Mutating a nanobody against a DUF6957 protein from Moritella

Our target was a DUF6957 family protein from Moritella, possibly just one domain of it, and our binder was a nanobody of 118 residues. Every structure and outcome you will meet here was predicted by a model, and none has been tested experimentally.

The target sequence: MITEIKDWYIVDVYKDKLFEERIGKVLWGIVIHDEQGRFKTGDYVCTSRLLKISPEKREAYTRTGSSYLLHGSGERVGIAHDDLAIISMGVSPSELDCIKNGFD

The starting nanobody: QVQLQESGGGLVQAGGSLRLSCAASGYTDKNIILGWYRQAPGKEREFVAAIKTKGGTSYADSVKGRFTISRDNAKNTVYLQMNSLKPEDTAVYYCAALSLVGSISMYWGQGTQVTVSS

Predicted starting complex, target first:
Amino acid sequence: MITEIKDWYIVDVYKDKLFEERIGKVLWGIVIHDEQGRFKTGDYVCTSRLLKISPEKREAYTRTGSSYLLHGSGERVGIAHDDLAIISMGVSPSELDCIKNGFD
Amino acid sequence: QVQLQESGGGLVQAGGSLRLSCAASGYTDKNIILGWYRQAPGKEREFVAAIKTKGGTSYADSVKGRFTISRDNAKNTVYLQMNSLKPEDTAVYYCAALSLVGSISMYWGQGTQVTVSS
């Protein structure tokens, strides 16, 4: 099962806000195509914990057996474990960063 | 104060269907994100699905194609239609709400038990 995404983030998940101990990685991105047709183009996905990711080969695999193809450029970001639920609910890593920095 | 009330859980045979509902109240964020998590005995709470006010949705890999999240903004109610249920879907299902106004706040319901027998 393959899902193609763009505007993607490799998200390093840290144990806490000290960012000293990485406990896993997930992938966040915008769906271009899904083999099973379950996502609309433009929907987001936040994956389960990654088993393997190779930006050079443009592929990633989750521990649950899902495969992802990475289109275009992406970013790598870090979050604390408590923030994982937030991005799972559809807040992009850049949106989260903007919200945490606040606005006047 | 934000309140989330789940309903619709129960016992169902494998291959069956259930529809969960969650009534949400007590929040001022018009763009509150609503969703579902679940927790099986001895496991961490895991994401199931979420829906934004404007209808954007996402699903966990394990439920894609079987579960459908929907939302009635007039009633402030979120639904989870669960089809093709498997014994591994057995869990307590929690309604969740995420507000981004002011500070980032996550709210949880009390949960409703879903049991899928073979």

Numbering runs sequentially along each chain, without an antibody scheme. The site had a largely hydrophobic, helical side, including Ala85, Ile86, Met89 and Ile99, and a more polar side of strands and loops, including Asp43, Tyr44, Ser66 and Tyr68.

At the start, the nanobody's Ile33, Tyr37, Phe47, Ala50 and Leu98 surrounded target Met89. CDR3 lay along the helical side, while CDR2 and the nearby framework reached the polar side. Each step mutated the best design so far, which we will call the working design.

1. We began with G56A/G102R. Neither glycine, one in CDR2 and one in CDR3, had any steady contact with the target. The prediction was that this was probably a better binder, so it became the working design. Ala56 brushed target Gly42 and Asp43, and Arg102 grazed target Phe103. The nanobody's Thr57 also gained a backbone hydrogen bond with target Tyr44, and its Ile104 settled against Phe103. Replacing flexible glycines may have steadied the loops, though we cannot credit either mutation alone.

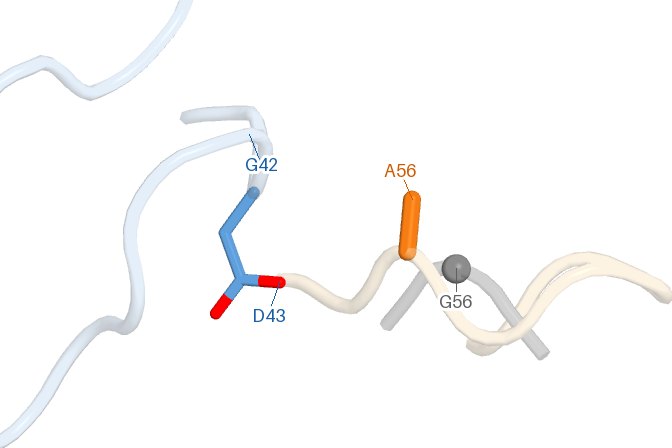
G56A is shown beside target Gly42 and Asp43, with the old side chain in gray, the new one in orange and target residues in blue. These views use one predicted model apiece and draw its polar contacts as dashes; the description keeps to bonds found in a majority of the models.

2. Next came L34M in CDR1, where the leucine only skimmed target Met89. The variant's affinity was estimated to be lower than that of the working design. Methionine touched Met89 just as lightly. Elsewhere, hydrogen bonds appeared to target Thr3 and Thr62, while the nanobody's Ile104 lost target Lys100. Position 34 usually faces a nanobody's core, so the cost may have been internal.

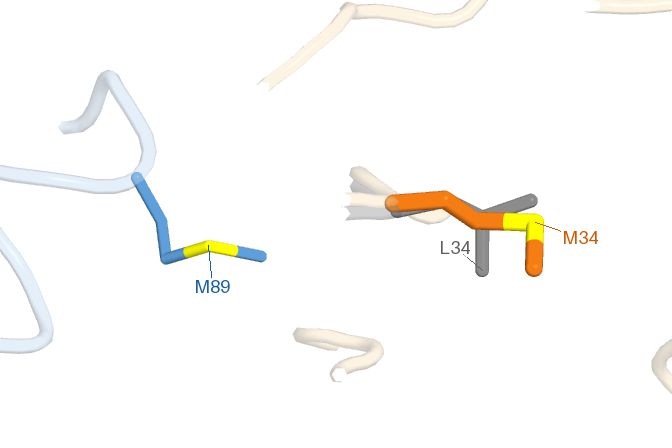
L34M is shown with target Met89.

3. T57P changed a CDR2 threonine that hydrogen-bonded to target Asp43 through both side chain and backbone, and paired backbone to backbone with target Tyr44. For target binding, it was predicted to be highly unfavorable. Proline kept only a glancing contact with Asp43, and the nanobody's Asp61 lost its bond to target Thr64. Proline has no amide hydrogen to donate, which probably broke the pairing with the target's strand.

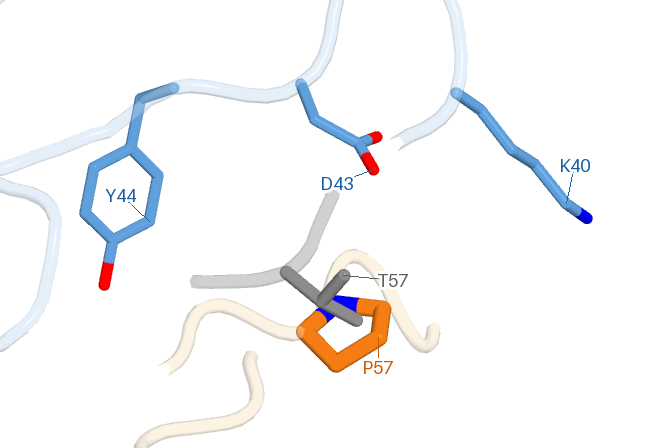
T57P is shown with target Lys40, Asp43 and Tyr44.

4. G55S altered a CDR2 glycine whose backbone hydrogen-bonded to target Lys40. The model marked this as probably a worse binder. That bond disappeared and the serine barely reached target Asp43, although the nanobody's Lys52 now leaned on target Tyr44. The turn may need a backbone shape that glycine adopts most easily.

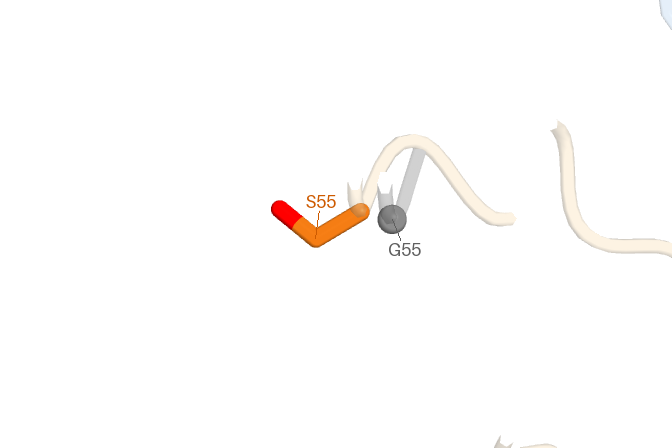
This close-up shows G55S, with no target residue near enough to draw.

5. A97V enlarged an alanine at the base of CDR3 that lightly touched target Met89. Estimated affinity fell below that of the working design. Valine had no steady target contact, while the nanobody's Lys52 again picked up target Tyr44. The contacts explain little here, but a larger side chain may have disturbed the loop's footing.

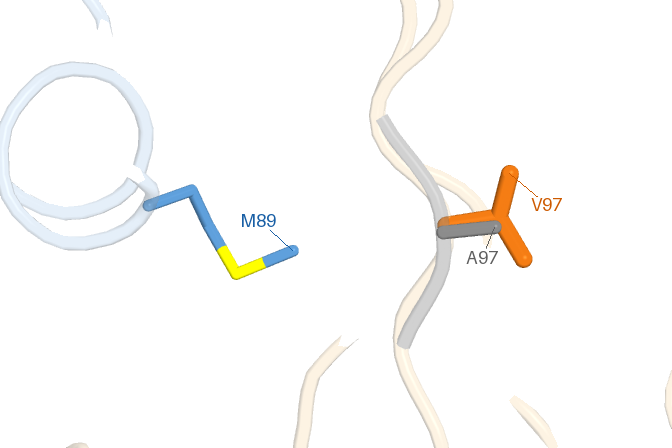
A97V is shown with target Met89.

6. A50Q/S58G changed two CDR2 residues. Ala50 rested against target Met89, and Ser58 lay on target Tyr44 and hydrogen-bonded to its backbone. The pair was computed to be unfavorable for binding. Gln50 still met Met89, but Gly58 hardly touched Tyr44. The nanobody's Lys52 lost target Gly90 and its Thr57 lost a backbone bond to Asp43, though its Lys64 gained a bond to the backbone of target Arg38. CDR2 seemed to have shifted, but this step alone could not say which mutation was responsible.

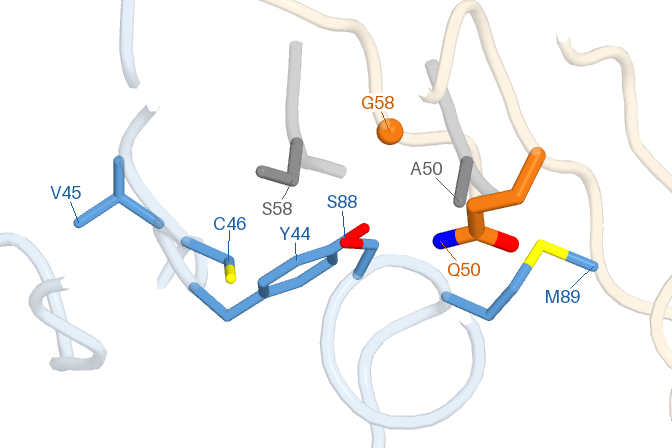
A50Q/S58G is shown with target Tyr44, Val45, Cys46, Ser88 and Met89.

7. L98Y replaced the CDR3 leucine that nestled against target Ile86 and Met89. By prediction, this was probably a much worse binder. Tyrosine kept Ile86 and reached target Val91 and Ile99, but left Met89. Its neighbors also gave up contacts: Leu100 lost target Ile99, and Ile104 lost target Ile86 and Lys100. The ring apparently crowded out side chains that already fitted.

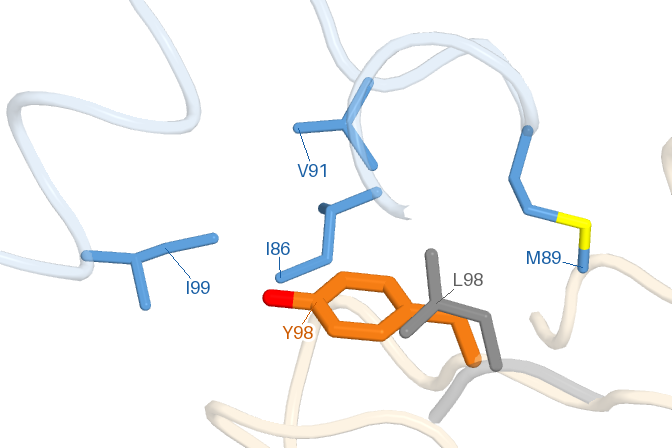
L98Y is shown with target Ile86, Met89, Val91 and Ile99.

8. A50V/R102Y changed the alanine against target Met89 and the arginine grazing target Phe103. Affinity was estimated to be far below the working design's. The model could not place this nanobody with confidence, so we had no contacts to read. A branched valine may have crowded Met89, but the tyrosine could also have been responsible.

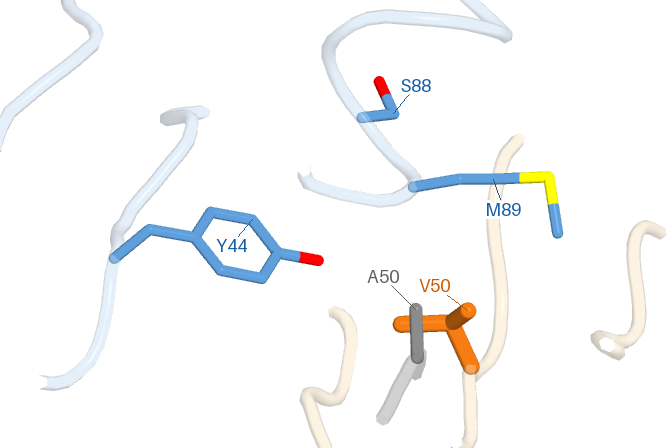
A50V is shown with target Tyr44, Ser88 and Met89.

9. Y59I/A97Y changed a CDR2 tyrosine resting on target Phe39, along with the alanine at the fringe of target Met89. The predicted effect on binding was unfavorable. Ile59 kept Phe39, while Tyr97 found no steady partner. New contacts formed with target Tyr44, Ser48 and Gly90, but the nanobody's Ile104 lost target Lys100. As in step 5, enlarging position 97 may have hurt, although Y59I could have contributed.

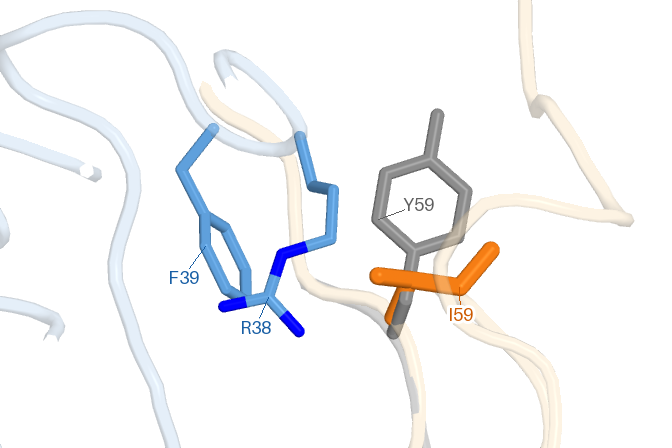
Y59I is shown with target Arg38 and Phe39.

10. K52Y/L98F brought in two aromatic rings. Lys52 in CDR2 lay against target Gly90 and hydrogen-bonded to its backbone, and Leu98 contacted target Ile86 and Met89. The model rated this as probably a much worse binder. No reliable binding arrangement emerged. Either ring might have been too bulky for its place.

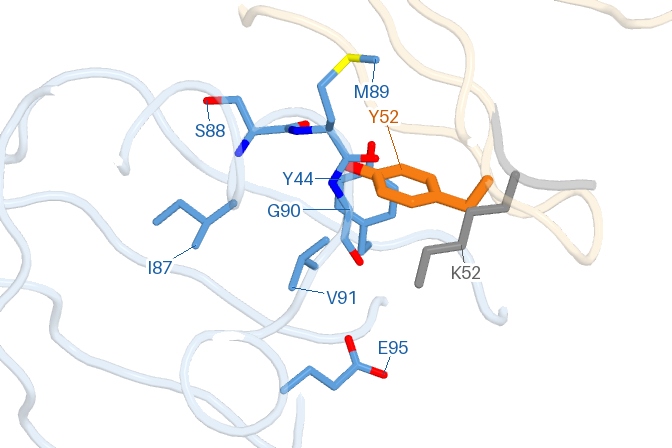
K52Y, laid onto the earlier design's pose, is shown with target Tyr44, Ile87, Ser88, Met89, Gly90, Val91 and Glu95.

11. Then came L98F alone, at that same leucine against target Ile86 and Met89. Its estimated affinity was far lower than the working design's, and its placement was again uncertain. So L98F was enough to do the damage, leaving the effect of K52Y unknown. Since phenylalanine lacks tyrosine's hydroxyl, the likely problem at position 98 was the ring's size and shape.

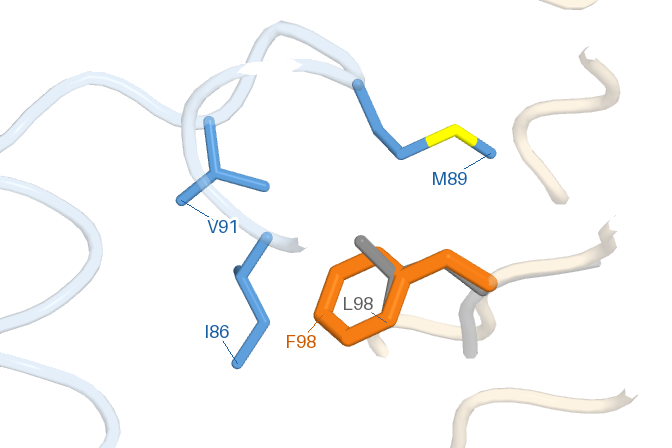
L98F is shown with target Ile86, Met89 and Val91.

12. S58I replaced the serine that lay on target Tyr44 and bonded to its backbone. It was computed to be strongly unfavorable for binding. The model settled on no trustworthy complex. A bulky, branched side chain probably had no room so close to the target's strand.

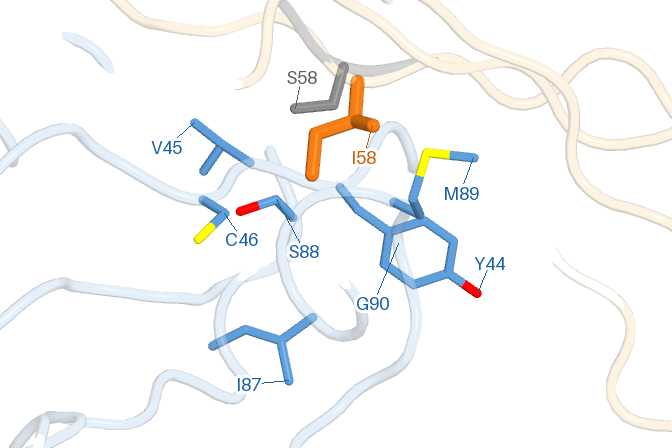
S58I is shown with target Tyr44, Val45, Cys46, Ile87, Ser88, Met89 and Gly90.

13. G35L put a side chain on a CDR1 glycine that just touched target Met89. The prediction pointed to a much worse binder. Here, too, no dependable pose was found. Leucine may have filled the space that Met89 needed.

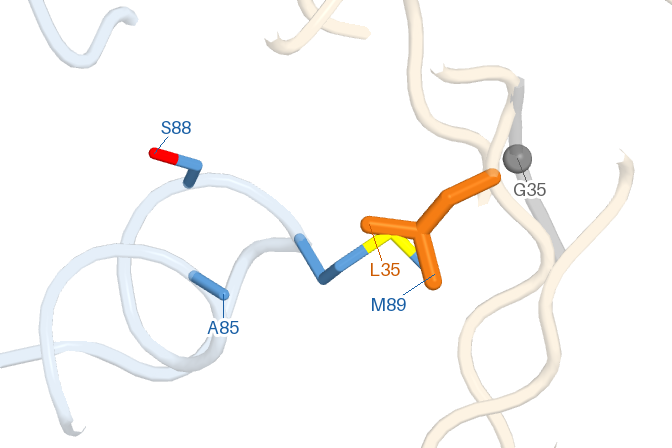
G35L, laid onto the earlier design's pose, is shown with target Ala85, Ser88 and Met89.

14. S58G, now by itself, removed the serine side chain at target Tyr44. Affinity was estimated to be far higher than that of the working design, and we carried the mutation forward. Gly58 lost the hydrogen bond and only skimmed Tyr44, but the nanobody's Asp61 now sat against target Ser48 and bonded to its backbone. Less bulk probably let this face seat more snugly. Looking back, the comparison points to A50Q as the liability in step 6.

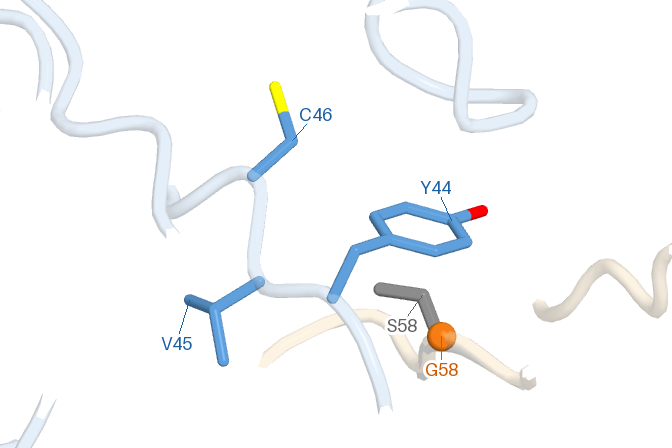
S58G is shown with target Tyr44, Val45 and Cys46.

15. T57V swapped a hydroxyl for a methyl group on the threonine that bonded to target Asp43 and Tyr44. It was predicted to be favorable for binding, and it joined the working design. Valine gave up the side-chain hydrogen bond but pressed against Asp43 and kept the backbone bonds to both residues. Taken with the proline result, this suggests that the backbone pairing was what mattered, and valine suits an extended strand well.

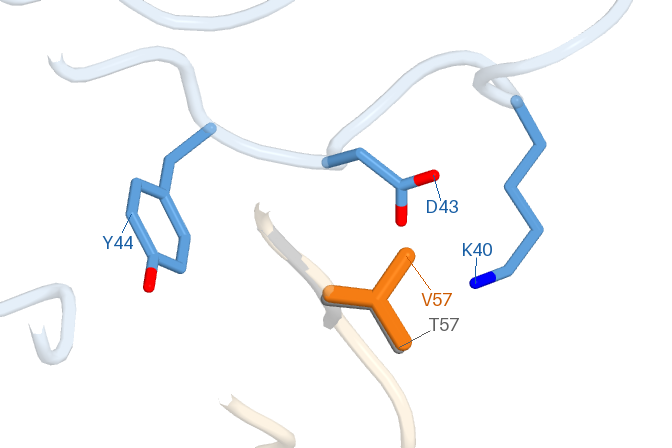
T57V is shown with target Lys40, Asp43 and Tyr44.

16. G35A added a single methyl group to the glycine at the edge of target Met89. The model judged it probably a much worse binder. Alanine did make firmer contact with Met89, but the nanobody's Lys64 lost its bonds to target Ser66 and Tyr68, and its Leu100 lost target Val91. Even a methyl seemed to prop the surfaces apart, which fits the leucine result.

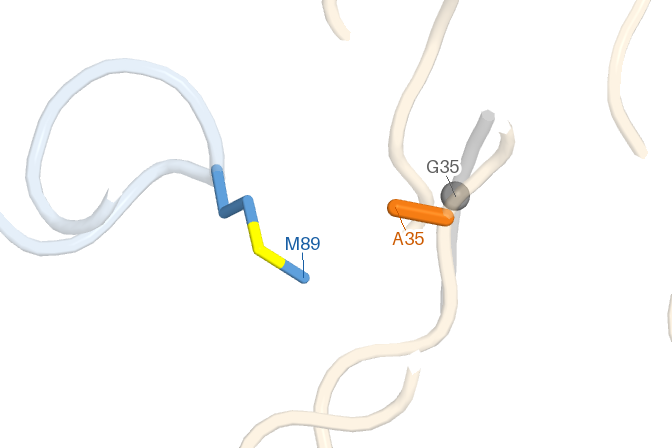
G35A is shown with target Met89.

17. G55W/L100Y changed the CDR2 glycine, now only brushing target Lys40 and Asp43, and the CDR3 leucine lying on target Val91 and Ile99. Estimated affinity dropped far below the working design's. Tyr100 kept both partners, while Trp55 had no steady one. The nanobody's Val57 lost Asp43, and its Tyr59 lost target Phe39. Losses in CDR2 cast suspicion on the tryptophan, though neither mutation was tried alone.

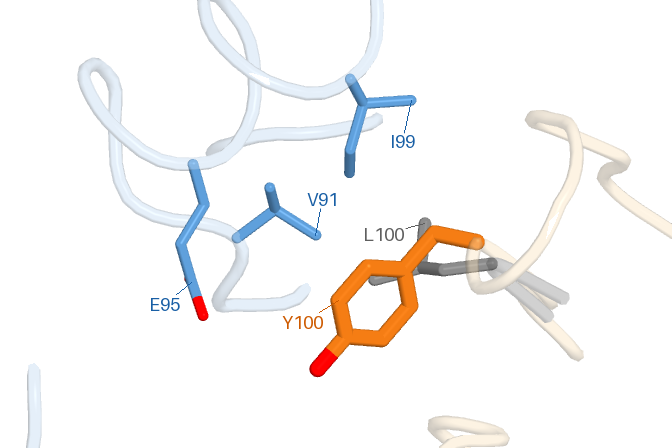
L100Y is shown with target Val91, Glu95 and Ile99.

18. K52R lengthened the lysine that lay on target Gly90 and bonded to its backbone. The computed effect on binding was unfavorable. Arginine kept the hydrogen bond and added a salt bridge to target Glu95, but it no longer rested on Gly90, and the nanobody's Asp61 eased off target Ser48. An exposed salt bridge may have been worth less than the close fit it replaced.

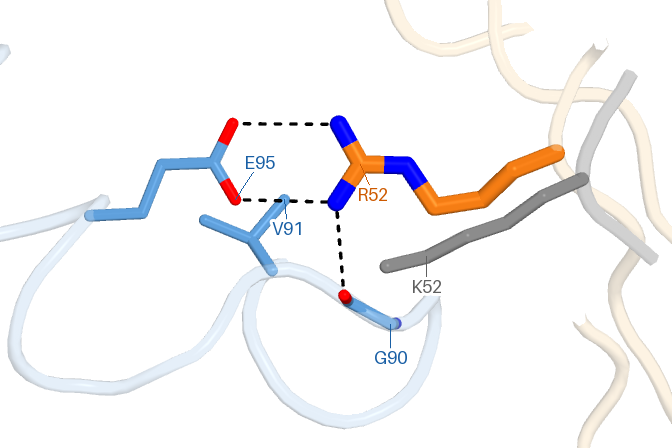
K52R is shown with target Gly90, Val91 and Glu95.

19. G55D placed a negative charge on the glycine near target Lys40 and Asp43. It was predicted to be a much worse binder. Asp55 made a backbone hydrogen bond to Lys40, and the nanobody's Asp61 gained one to target Thr62, so the contacts did not explain the loss. Every variant that replaced Gly55 fared worse, which suggests that the turn needed glycine's flexibility.

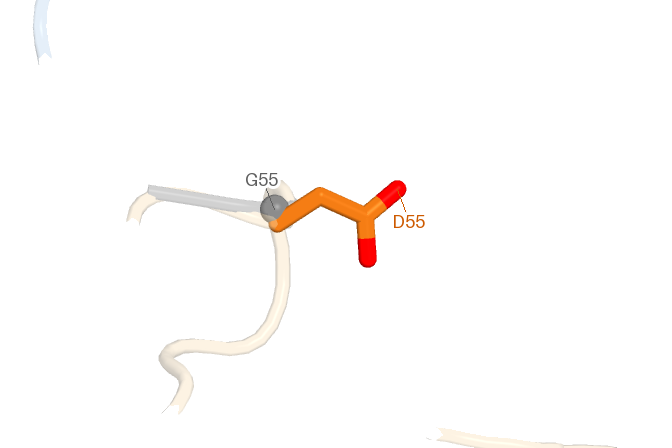
This close-up shows G55D, with no target residue near enough to draw.

The best design overall was the one from step 15, carrying G56A/T57V/S58G/G102R. It was predicted to bind far better than the starting nanobody, with a confidently modelled interface.

Its sequence: QVQLQESGGGLVQAGGSLRLSCAASGYTDKNIILGWYRQAPGKEREFVAAIKTKGAVGYADSVKGRFTISRDNAKNTVYLQMNSLKPEDTAVYYCAALSLVRSISMYWGQGTQVTVSS

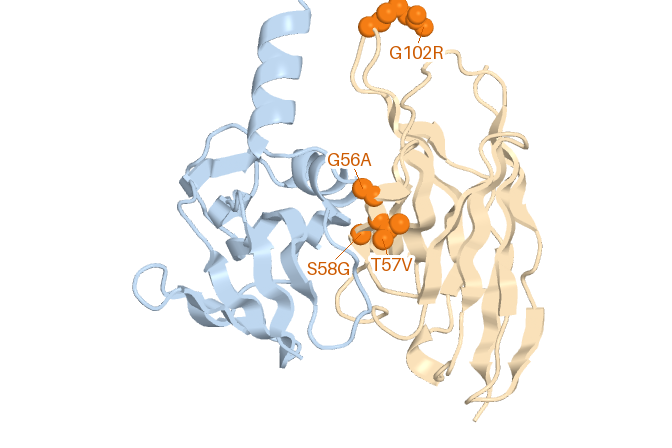
The final complex is shown with the target in pale blue, the binder in pale orange and the side chains that differ from the start as orange spheres.

So what does this target want from a binder? The predictions favor a roomy hydrophobic cradle for its Met89, lined by the nanobody's Ile33, Tyr37, Phe47, Leu98 and Met106, with glycine at 35 and a small alanine at 50. Beside it, they favor aliphatic CDR3 side chains, Leu98, Leu100 and Ile104, covering target Ile86, Val91 and Ile99. Lysine suits position 52, against target Gly90.

On the polar side, they favor CDR2 pairing its backbone with the target's strand at Asp43 and Tyr44, with valine at 57 and glycine at 55 and 58. Ala56 and Arg102 were favored as a pair. The nanobody's Tyr59 and Lys64 rest on target Phe39, while its Asp61 and Lys64 supply hydrogen bonds across target Ser48, Thr64, Ser66 and Tyr68, although those two framework residues were never varied.

The predictions argue against aromatic rings at 98, proline at 57, replacing Gly55, and added bulk at 35, 50, 58 or 97. Above all, they favor a close overall fit, even at the price of an individual hydrogen bond or salt bridge.